Scientist: The target is thiamine biosynthesis protein ThiS from Burkholderiales: MRVIVNQIAKEVSDGSTIDDVLLLIDAKPPFAVAINYEFVPKTRHAEEVLREGDEMEVISPVTGG

The starting antibody Fv, numbered sequentially along each chain (HC and LC), is: VH: QVQLVQSGAEVKKPGSSVKVSCKASGGTIRNLIISWVRQAPGQGLEWMGWILLKLEMENYAQKFQGRVIITADESSNTAYMELNSLKSEDTAVYYCAKHNYELSSRGIKLDISGMAIWGQGTMVTVSS VL: DIVLTQTPLSLPVSLGDQASISCRSSQSVVDSNGDDLFHWYLQKPGQSPKLLIYKASNRYSGVPDRFSGSGSGTDFTLKISRVEAEDLGVYFCSQLDSYGSITFGAGTKLELK

A model of the two together, with the target as the first chain:
Amino acid sequence: MRVIVNQIAKEVSDGSTIDDVLLLIDAKPPFAVAINYEFVPKTRHAEEVLREGDEMEVISPVTGG
Amino acid sequence: QVQLVQSGAEVKKPGSSVKVSCKASGGTIRNLIISWVRQAPGQGLEWMGWILLKLEMENYAQKFQGRVIITADESSNTAYMELNSLKSEDTAVYYCAKHNYELSSRGIKLDISGMAIWGQGTMVTVSS
Amino acid sequence: DIVLTQTPLSLPVSLGDQASISCRSSQSVVDSNGDDLFHWYLQKPGQSPKLLIYKASNRYSGVPDRFSGSGSGTDFTLKISRVEAEDLGVYFCSQLDSYGSITFGAGTKLELK
């Protein structure tokens, strides 16, 4: 299935969670996650299953120029 | 305007812990980025970490990782810094400070700027 | 792990002098708008530090226009066009790294000759 991570399309396995995608992109703490413009608490990252076309934003301090 | 008022001076023995409070007024602690910075007598500034409660984000200096815990409590509008396993080298003035920052609602970007508002400082003395 | 190197560590002046303080960073770090994540603070004797200049060149609210910040990338300068007694104290540069950690320079003490 296709999801949008920080405005870039990614192909992921059906049933992938937020944690699975964070691992795929090698996300480094500290970060926060929003799905379709709604903040998702860290306690839900392991269980939140993504769906086709979901927009995932990984919020980090300082992204570089 | 936001103001930060810290708890009073503390005298501690080596091996104990200290928890310094930083009460905010003129703003809601949930929406503030609060850093903790210390200064040993006659020395420079040393950043310890920051917290932003609304995004569940915190960051710690590597030197303090595992010894410092930074928290915030919405109900009391107060941030806390707890430093464990105190040593005489931890004798310092401890400051809390509020960063300015920008958070975009689309393309979600967190741009942290300088520490604009500082607490008055808390002297922590560690002596045997 | 950014290293900030301030020079000089001590700067003796007479009132009315121009003063210049340098800070060199081991890394260039910018925000999402391309602004340098580099700041200057002043700590007067017995006081908390105060923000003076943010994002390399912007004077914080209430800071007199005799203070100016310049530079970009890894080389930054703070200038005071005419030093006044209230300007005496220790100046610290600071930078945010790409992981949101903060480093301070060692400080420059501005003091009377």
């Amino acid at each position: 299935m296709r999801v949008i991570v920080n405005q870039i399309a990614k192909e992921v396995s059906d049933g992938s969670t937020i944690d699975d995608v964070l691992l795929l992109i090698d996300a480094k703490p500290p970060f926060a996650v929003a799905i379709n413009y709604e903040f998702v608490p860290k306690t839900r990252h392991a269980e939140e299953v993504l769906r086709e076309g979901d927009e995932m934003e990984v919020i980090s301090p300082v992204t570089g120029g | 305007q936001v103001q930060l008022v810290q708890s009073g001076a503390e005298v501690k023995k080596p091996g104990s812990s200290v928890k310094v409070s930083c009460k905010a007024s003129g703003g809601t602690i949930r929406n503030l980025i609060i850093s903790w910075v210390r200064q040993a007598p006659g020395q420079g500034l040393e950043w310890m970490g920051w917290i932003l409660l609304k995004l569940e984000m915190e960051n710690y200096a590597q030197k303090f990782q595992g010894r410092v815990i930074i928290t915030a409590d919405e109900s009391s509008n107060t941030a806390y810094m707890e430093l464990n396993s105190l040593k005489s080298e931890d004798t310092a003035v401890y400051y809390c400070a509020k960063h300015n920052y920008e958070l975009s609602s689309r393309g979600i970007k967190l741009d942290i700027s300088g520490m604009a508002i500082w607490g008055q400082g808390t002297m922590v003395t560690v002596s045997s | 792990d950014i290293v900030l190197t301030q020079t000089p560590l001590s700067l003796p002046v007479s009132l009315g002098d121009q003063a210049s303080i340098s800070c060199r960073s081991s890394q260039s770090v910018v925000d999402s708008n391309g602004d340098d994540l580099f700041h200057w603070y002043l700590q007067k004797p017995g006081q908390s530090p105060k923000l003076l200049i943010y994002k390399a060149s912007n004077r914080y609210s209430g800071v007199p226009d005799r203070f100016s910040g310049s530079g970009s990338g890894t080389d930054f300068t703070l200038k005071i066009s005419r030093v006044e007694a209230e300007d005496l104290g220790v100046y610290f540069c600071s930078q945010l790294d790409s992981y949101g950690s903060i480093t301070f320079g060692a400080g420059t003490k501005l003091e009377l000759k």

Colleague: All structures and outcomes here come from computer prediction, not measurement.

Scientist: Take HC I108T, in CDR-H3, where the isoleucine rests against target Glu57. What happens?

Colleague: It comes out level with the starting design, which remains the template. Thr108 meets target Asn6 and makes a backbone hydrogen bond with target Ser60, while HC Arg106 bonds to target Gln7. The contacts shift without a net gain.

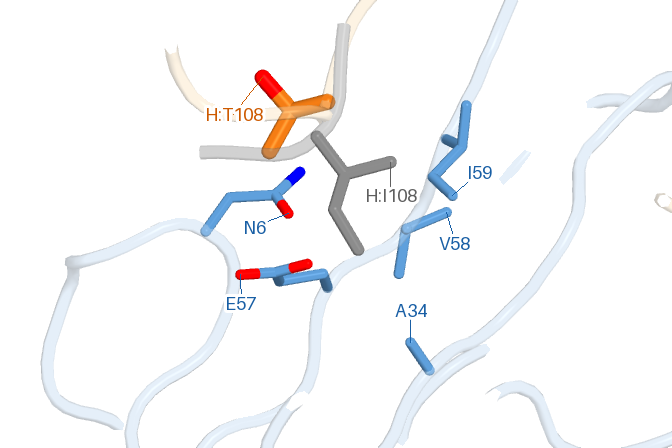
HC I108T near target Asn6, Glu57 and Ile59, with the old side chain gray, the new one orange and target residues blue. Only one of the repeated predictions is pictured each time, with dashes for its possible hydrogen bonds; the description keeps to bonds found in a majority of the models.

Scientist: What about HC G107L with HC I108L? Gly107 grazes target Gln7 and Glu57, and Ile108 leans on Glu57.

Colleague: The prediction is about the same. Leu108 keeps that contact and Leu107 only brushes Glu57, so the added bulk seems to find little to grip.

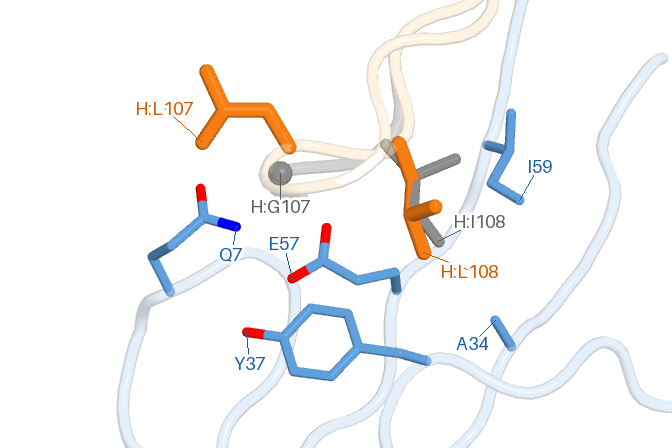
HC G107L and I108L with target Gln7, Tyr37, Glu57 and Ile59.

Scientist: In CDR-H2, HC Lys54 just reaches target Phe39. How does K54Y fare?

Colleague: It ties with the template. The tyrosine stays just as peripheral, and a salt bridge between HC Arg106 and target Glu55 brings no evident advantage.

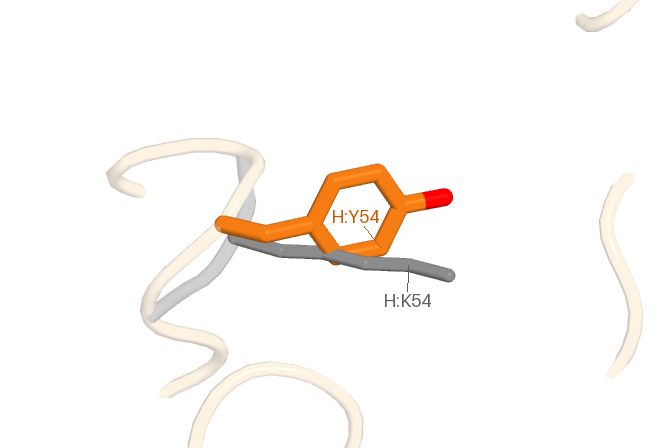
HC K54Y, with no target residue close enough to draw.

Scientist: And LC V30S, in CDR-L1? The valine sits against target Gly64.

Colleague: That changes little. Serine only skims target Gly65, which suggests the valine's contact contributes little.

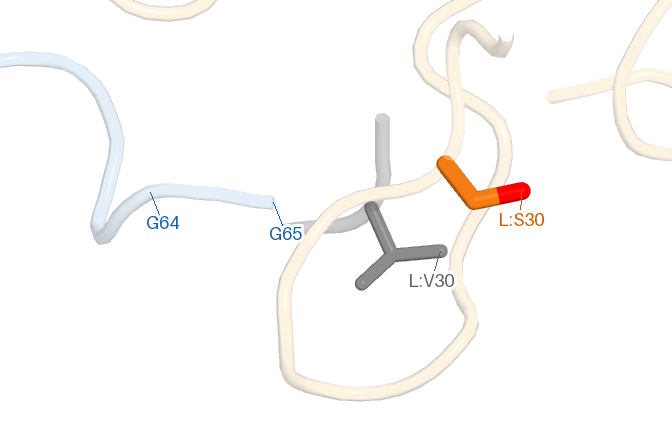
LC V30S beside target Gly64 and Gly65.

Scientist: HC R106D reverses a charge in CDR-H3, where the arginine lightly touches target Tyr37. What follows?

Colleague: The variant comes out even. Asp106 grazes target Gln7 and Glu57, and HC Ile108 gains a backbone hydrogen bond with target Ser60. The positive charge appears dispensable in this template.

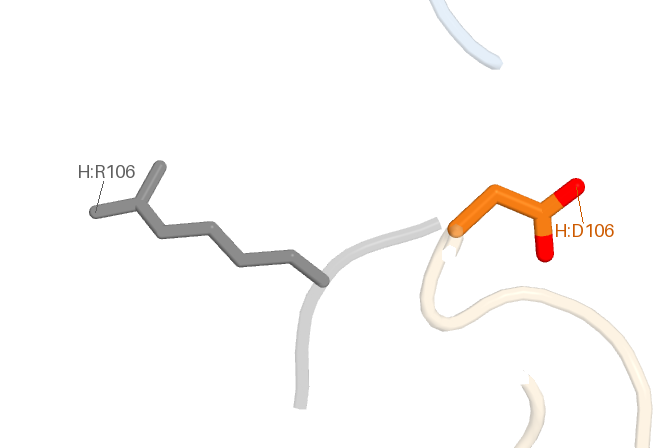
HC R106D, with the old binder laid onto the new pose and no target residue close enough to draw.

Scientist: HC Met57, in CDR-H2, nestles among target Pro30, Phe31, Ala32 and Pro61. What does M57V do?

Colleague: It comes out behind in the prediction. Valine retains only Pro30, and HC Glu56 loses its hydrogen bond to the backbone of target Lys42. A short, branched side chain probably cannot span this nonpolar patch as flexible methionine does.

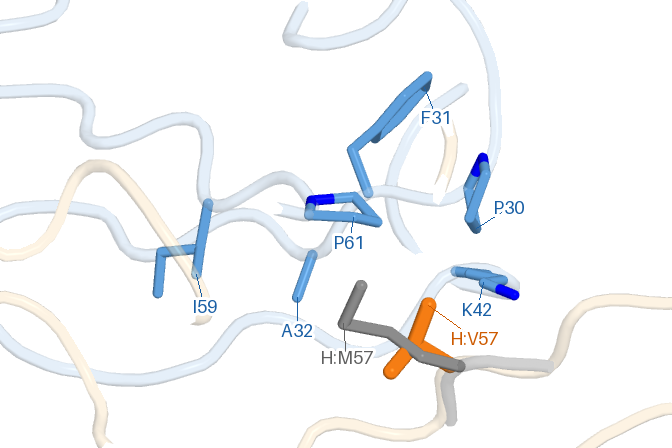
HC M57V among target Pro30, Phe31, Ala32, Lys42 and Pro61.

Scientist: Suppose we pair LC V30I with LC Y99F. Val30 contacts target Gly64, while Tyr99, in CDR-L3, brushes target Pro29, Pro30 and Pro61.

Colleague: Neither design pulls ahead. Ile30 lies loosely near target Val62, Gly64 and Gly65, and Phe99 settles against target Lys28. Together these conservative mutations seem to trade one modest contact for another.

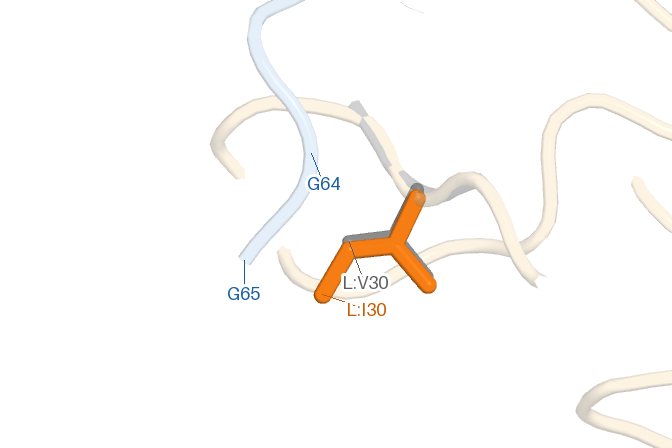
LC V30I beside target Gly64 and Gly65.

Scientist: How about HC M57H, replacing the methionine that lies on target Pro30, Phe31, Ala32 and Pro61?

Colleague: This falls far behind, and the prediction cannot place the antibody reliably, so there are no new contacts to interpret. A rigid, polar ring plausibly suits that patch poorly. With the valine result, this suggests both reach and nonpolar character matter.

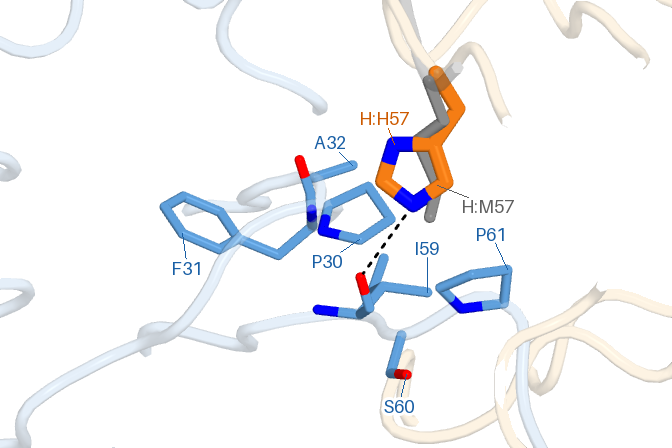
HC M57H with target Pro30, Phe31, Ala32, Ser60 and Pro61.

Scientist: LC Asp31, in CDR-L1, has no consistent contact with the target. What of D31L?

Colleague: The prediction hardly moves. Leucine makes no lasting contact either, so its hydrophobic surface apparently goes unused.

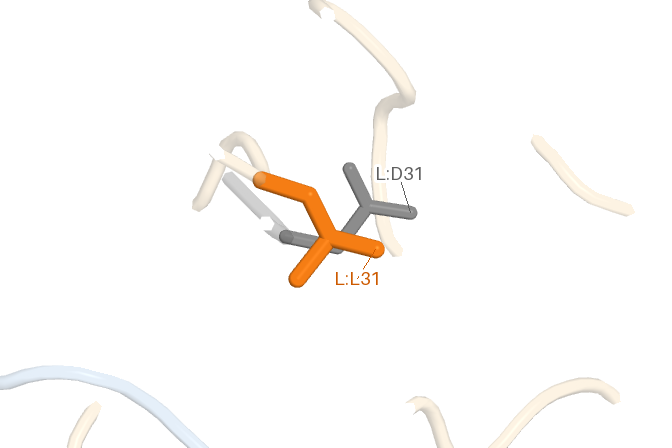
LC D31L, with no target residue near enough to show.

Scientist: Now HC K54L plus HC I108L, where the lysine skims target Phe39 and the isoleucine meets target Glu57?

Colleague: They finish level, so the template is still the starting design. Leu54 remains marginal, and Leu108 touches target Tyr37 as well as Glu57. Both positions seem tolerant.

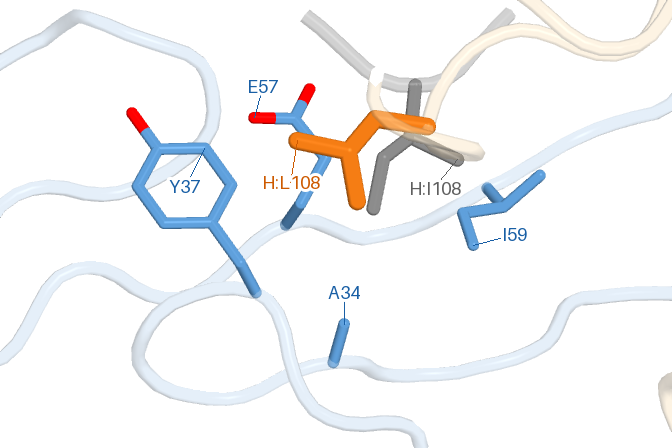
HC I108L with target Ala34, Tyr37, Glu57 and Ile59.

Scientist: HC Gly114, in CDR-H3, makes no regular contact with the target. What does G114A bring?

Colleague: It comes out ahead and becomes the template. Alanine makes no steady contact itself, but HC Ile108 gains target Tyr37, and HC Leu110 now lies against target Pro61 and hydrogen-bonds through its backbone to target Thr63. Alanine allows fewer backbone shapes than glycine, so it may steady the loop in a useful conformation.

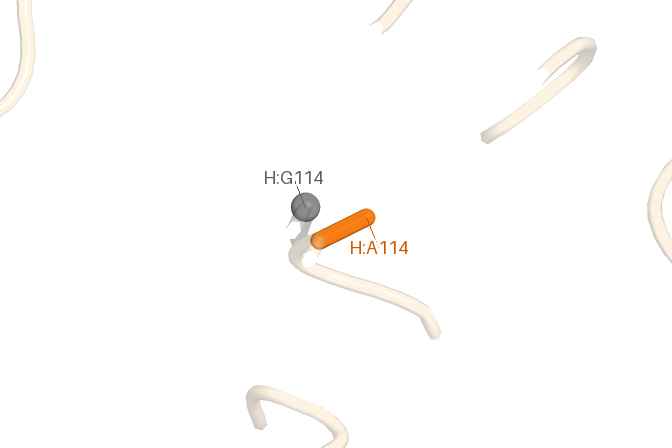
HC G114A, with no target residue within drawing range.

Scientist: On that template, consider HC L110H with LC Y99W. Leu110 has those Pro61 and Thr63 contacts, and Tyr99 grazes target Lys28, Pro30 and Pro61.

Colleague: The pair ends up behind. His110 has no stable contact, and HC Lys109 loses target Thr63, although Trp99 meets target Lys28 and HC Arg106 bonds to target Tyr37. Loosening CDR-H3's hold on the target's tail is a plausible cause, but neither mutation is tested alone.

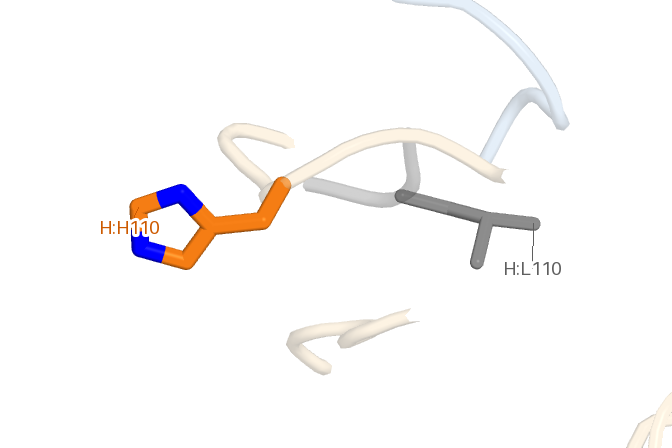
HC L110H, with the old binder overlaid on the new pose and no target residue close enough to draw.

Scientist: And HC G107L by itself? In this template the glycine only brushes target Ile59.

Colleague: That moves ahead, making a new template that also keeps Ala114. Leu107 fits against target Ala34 and Phe39, a hydrophobic gain that seems to outweigh HC Met57 losing target Ser60 and HC Ile108 losing target Tyr37. The earlier tie had Leu108 and Gly114, so the benefit probably depends on the rest of the loop.

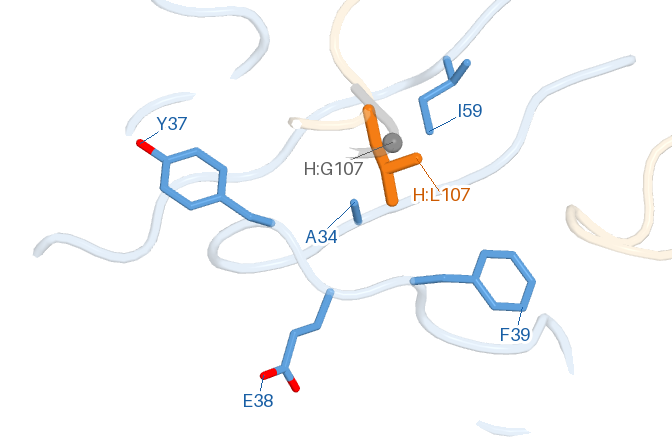
HC G107L with target Ala34, Tyr37, Phe39 and Ile59.

Scientist: LC Gly100, in CDR-L3, makes glancing contact with target Pro61. How does G100S compare?

Colleague: It lands far behind. Serine presses against Pro61, and HC Lys109 and Leu110 gain contacts with target Val62, while HC Trp50 gains target Pro30. But Lys109 loses target Thr63, and HC Leu107 leaves target Ala34 and Phe39. Even a small side chain here may shift the target's tail out of register with CDR-H3.

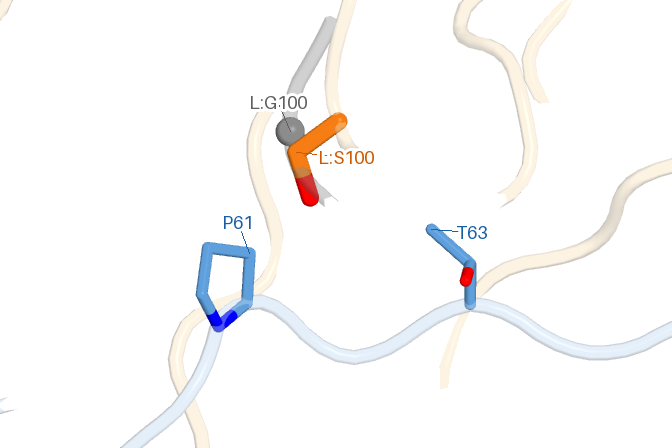
LC G100S beside target Pro61 and Thr63.

Scientist: In the same loop, LC Leu96 rests on target Val62. What about L96Y?

Colleague: The prediction puts it far behind the template. Tyrosine gives up Val62 and merely grazes target Pro61, while HC Leu107 and Lys109 lose the same contacts as with G100S. The ring is probably too bulky for the space around Val62.

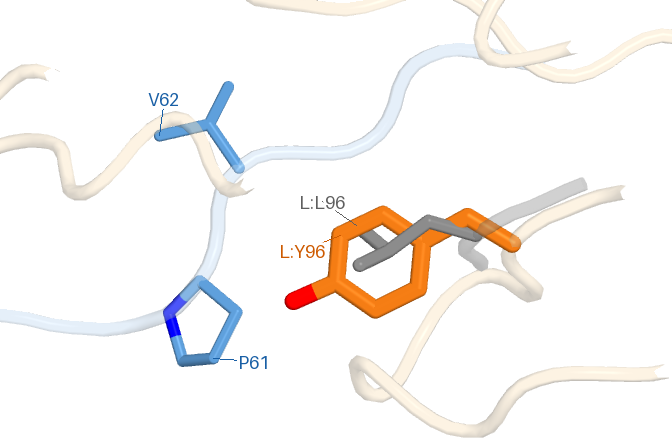
LC L96Y next to target Pro61 and Val62.

Scientist: Nearby, LC Ser98 just touches target Val62. What does S98Y do?

Colleague: It comes out ahead and joins the template. Tyr98 covers target Val62 and Gly64, LC Ser32 gains a backbone hydrogen bond with target Thr63, and HC Met57 recovers target Ser60. This position seems to have room for a ring lying along the tail.

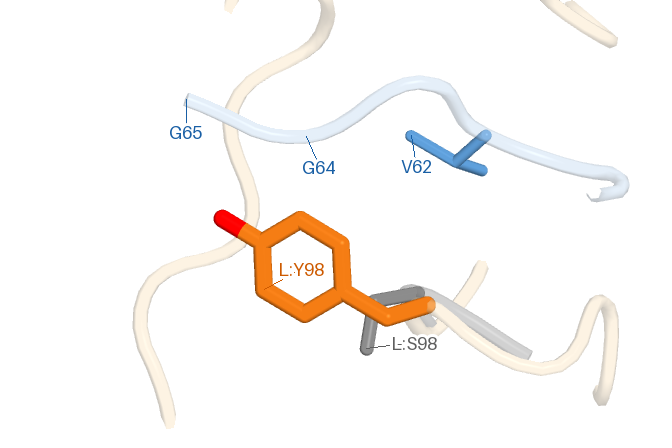
LC S98Y with target Val62, Gly64 and Gly65.

Scientist: How does HC I108T fare in this template, where the isoleucine still contacts target Glu57?

Colleague: It is another draw, so the template stands. Threonine keeps the Glu57 contact, suggesting that a large hydrophobic side chain is unnecessary there.

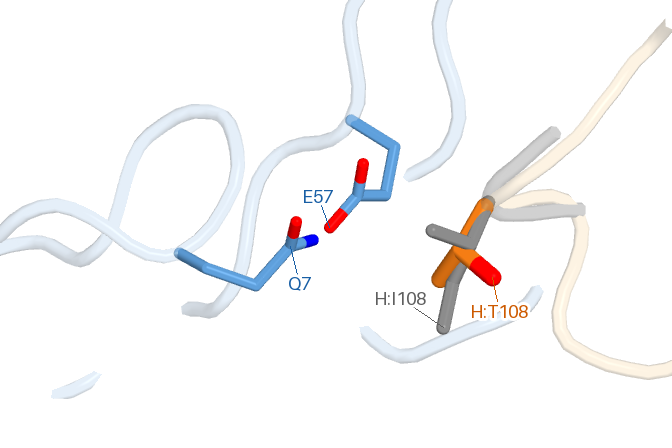
HC I108T near target Gln7 and Glu57.

Scientist: And HC I108T together with LC L96I? The old residues touch target Glu57 and Val62, respectively.

Colleague: This variant comes out ahead, and both mutations are kept. Each new residue holds the same partner. HC Asp111 gains a hydrogen bond to the backbone of target Gly64, and LC Asp31 makes a backbone bond with target Gly65, while LC Ser32 loses target Thr63 and LC Tyr98 loses Gly64. Since I108T alone ties, L96I probably matters, by itself or in combination, perhaps because its different branching reseats the tail.

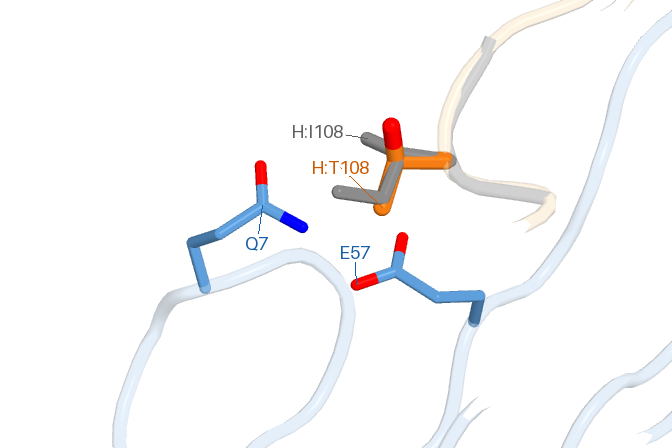
HC I108T with target Gln7 and Glu57.

Scientist: Which design is best overall?

Colleague: That last variant, carrying HC G107L, I108T and G114A with LC L96I and S98Y. It comes out far ahead of the start, with a confidently predicted interface.

Its sequence is: VH: QVQLVQSGAEVKKPGSSVKVSCKASGGTIRNLIISWVRQAPGQGLEWMGWILLKLEMENYAQKFQGRVIITADESSNTAYMELNSLKSEDTAVYYCAKHNYELSSRLTKLDISAMAIWGQGTMVTVSS VL: DIVLTQTPLSLPVSLGDQASISCRSSQSVVDSNGDDLFHWYLQKPGQSPKLLIYKASNRYSGVPDRFSGSGSGTDFTLKISRVEAEDLGVYFCSQIDYYGSITFGAGTKLELK

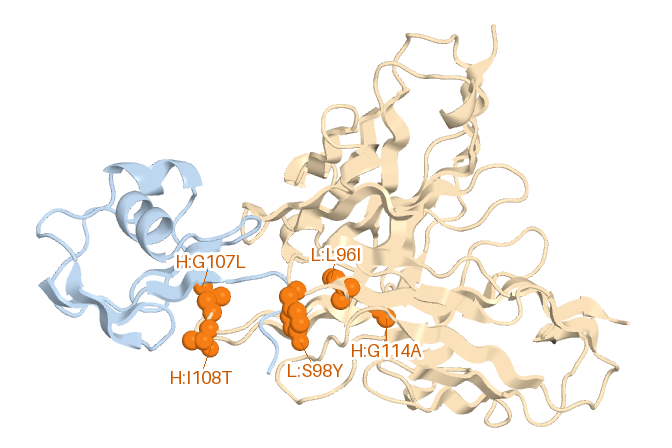
The final complex, with the target pale blue, the binder pale orange and side chains that differ from the start as orange spheres.

Scientist: So what does this target want from a binder?

Colleague: The predictions favor nonpolar cover for the target's Pro30 to Ala34 stretch and Phe39. That means a long, flexible methionine at HC 57, flanked by HC Trp50 and Leu55, and leucine at HC 107, apparently helped by alanine at HC 114. HC Glu56 adds a hydrogen bond to the backbone of target Lys42.

They also favor holding the target's tail, Pro61 to Gly65, with both chains. HC Leu110 and Ile112 cover Pro61, while LC Leu37, an aliphatic residue at LC 96 and tyrosine at LC 98 surround Val62. The tail's glycines offer only backbone, which HC Asp111 and LC Asp31 and Ser32 engage through hydrogen bonds.

HC 54, 106 and 108 and LC 30 and 31 tolerate the substitutions tried. The predictions argue against valine or histidine at HC 57, tyrosine at LC 96, the pairing of HC His110 with LC Trp99, and even a side chain as small as serine at LC 100.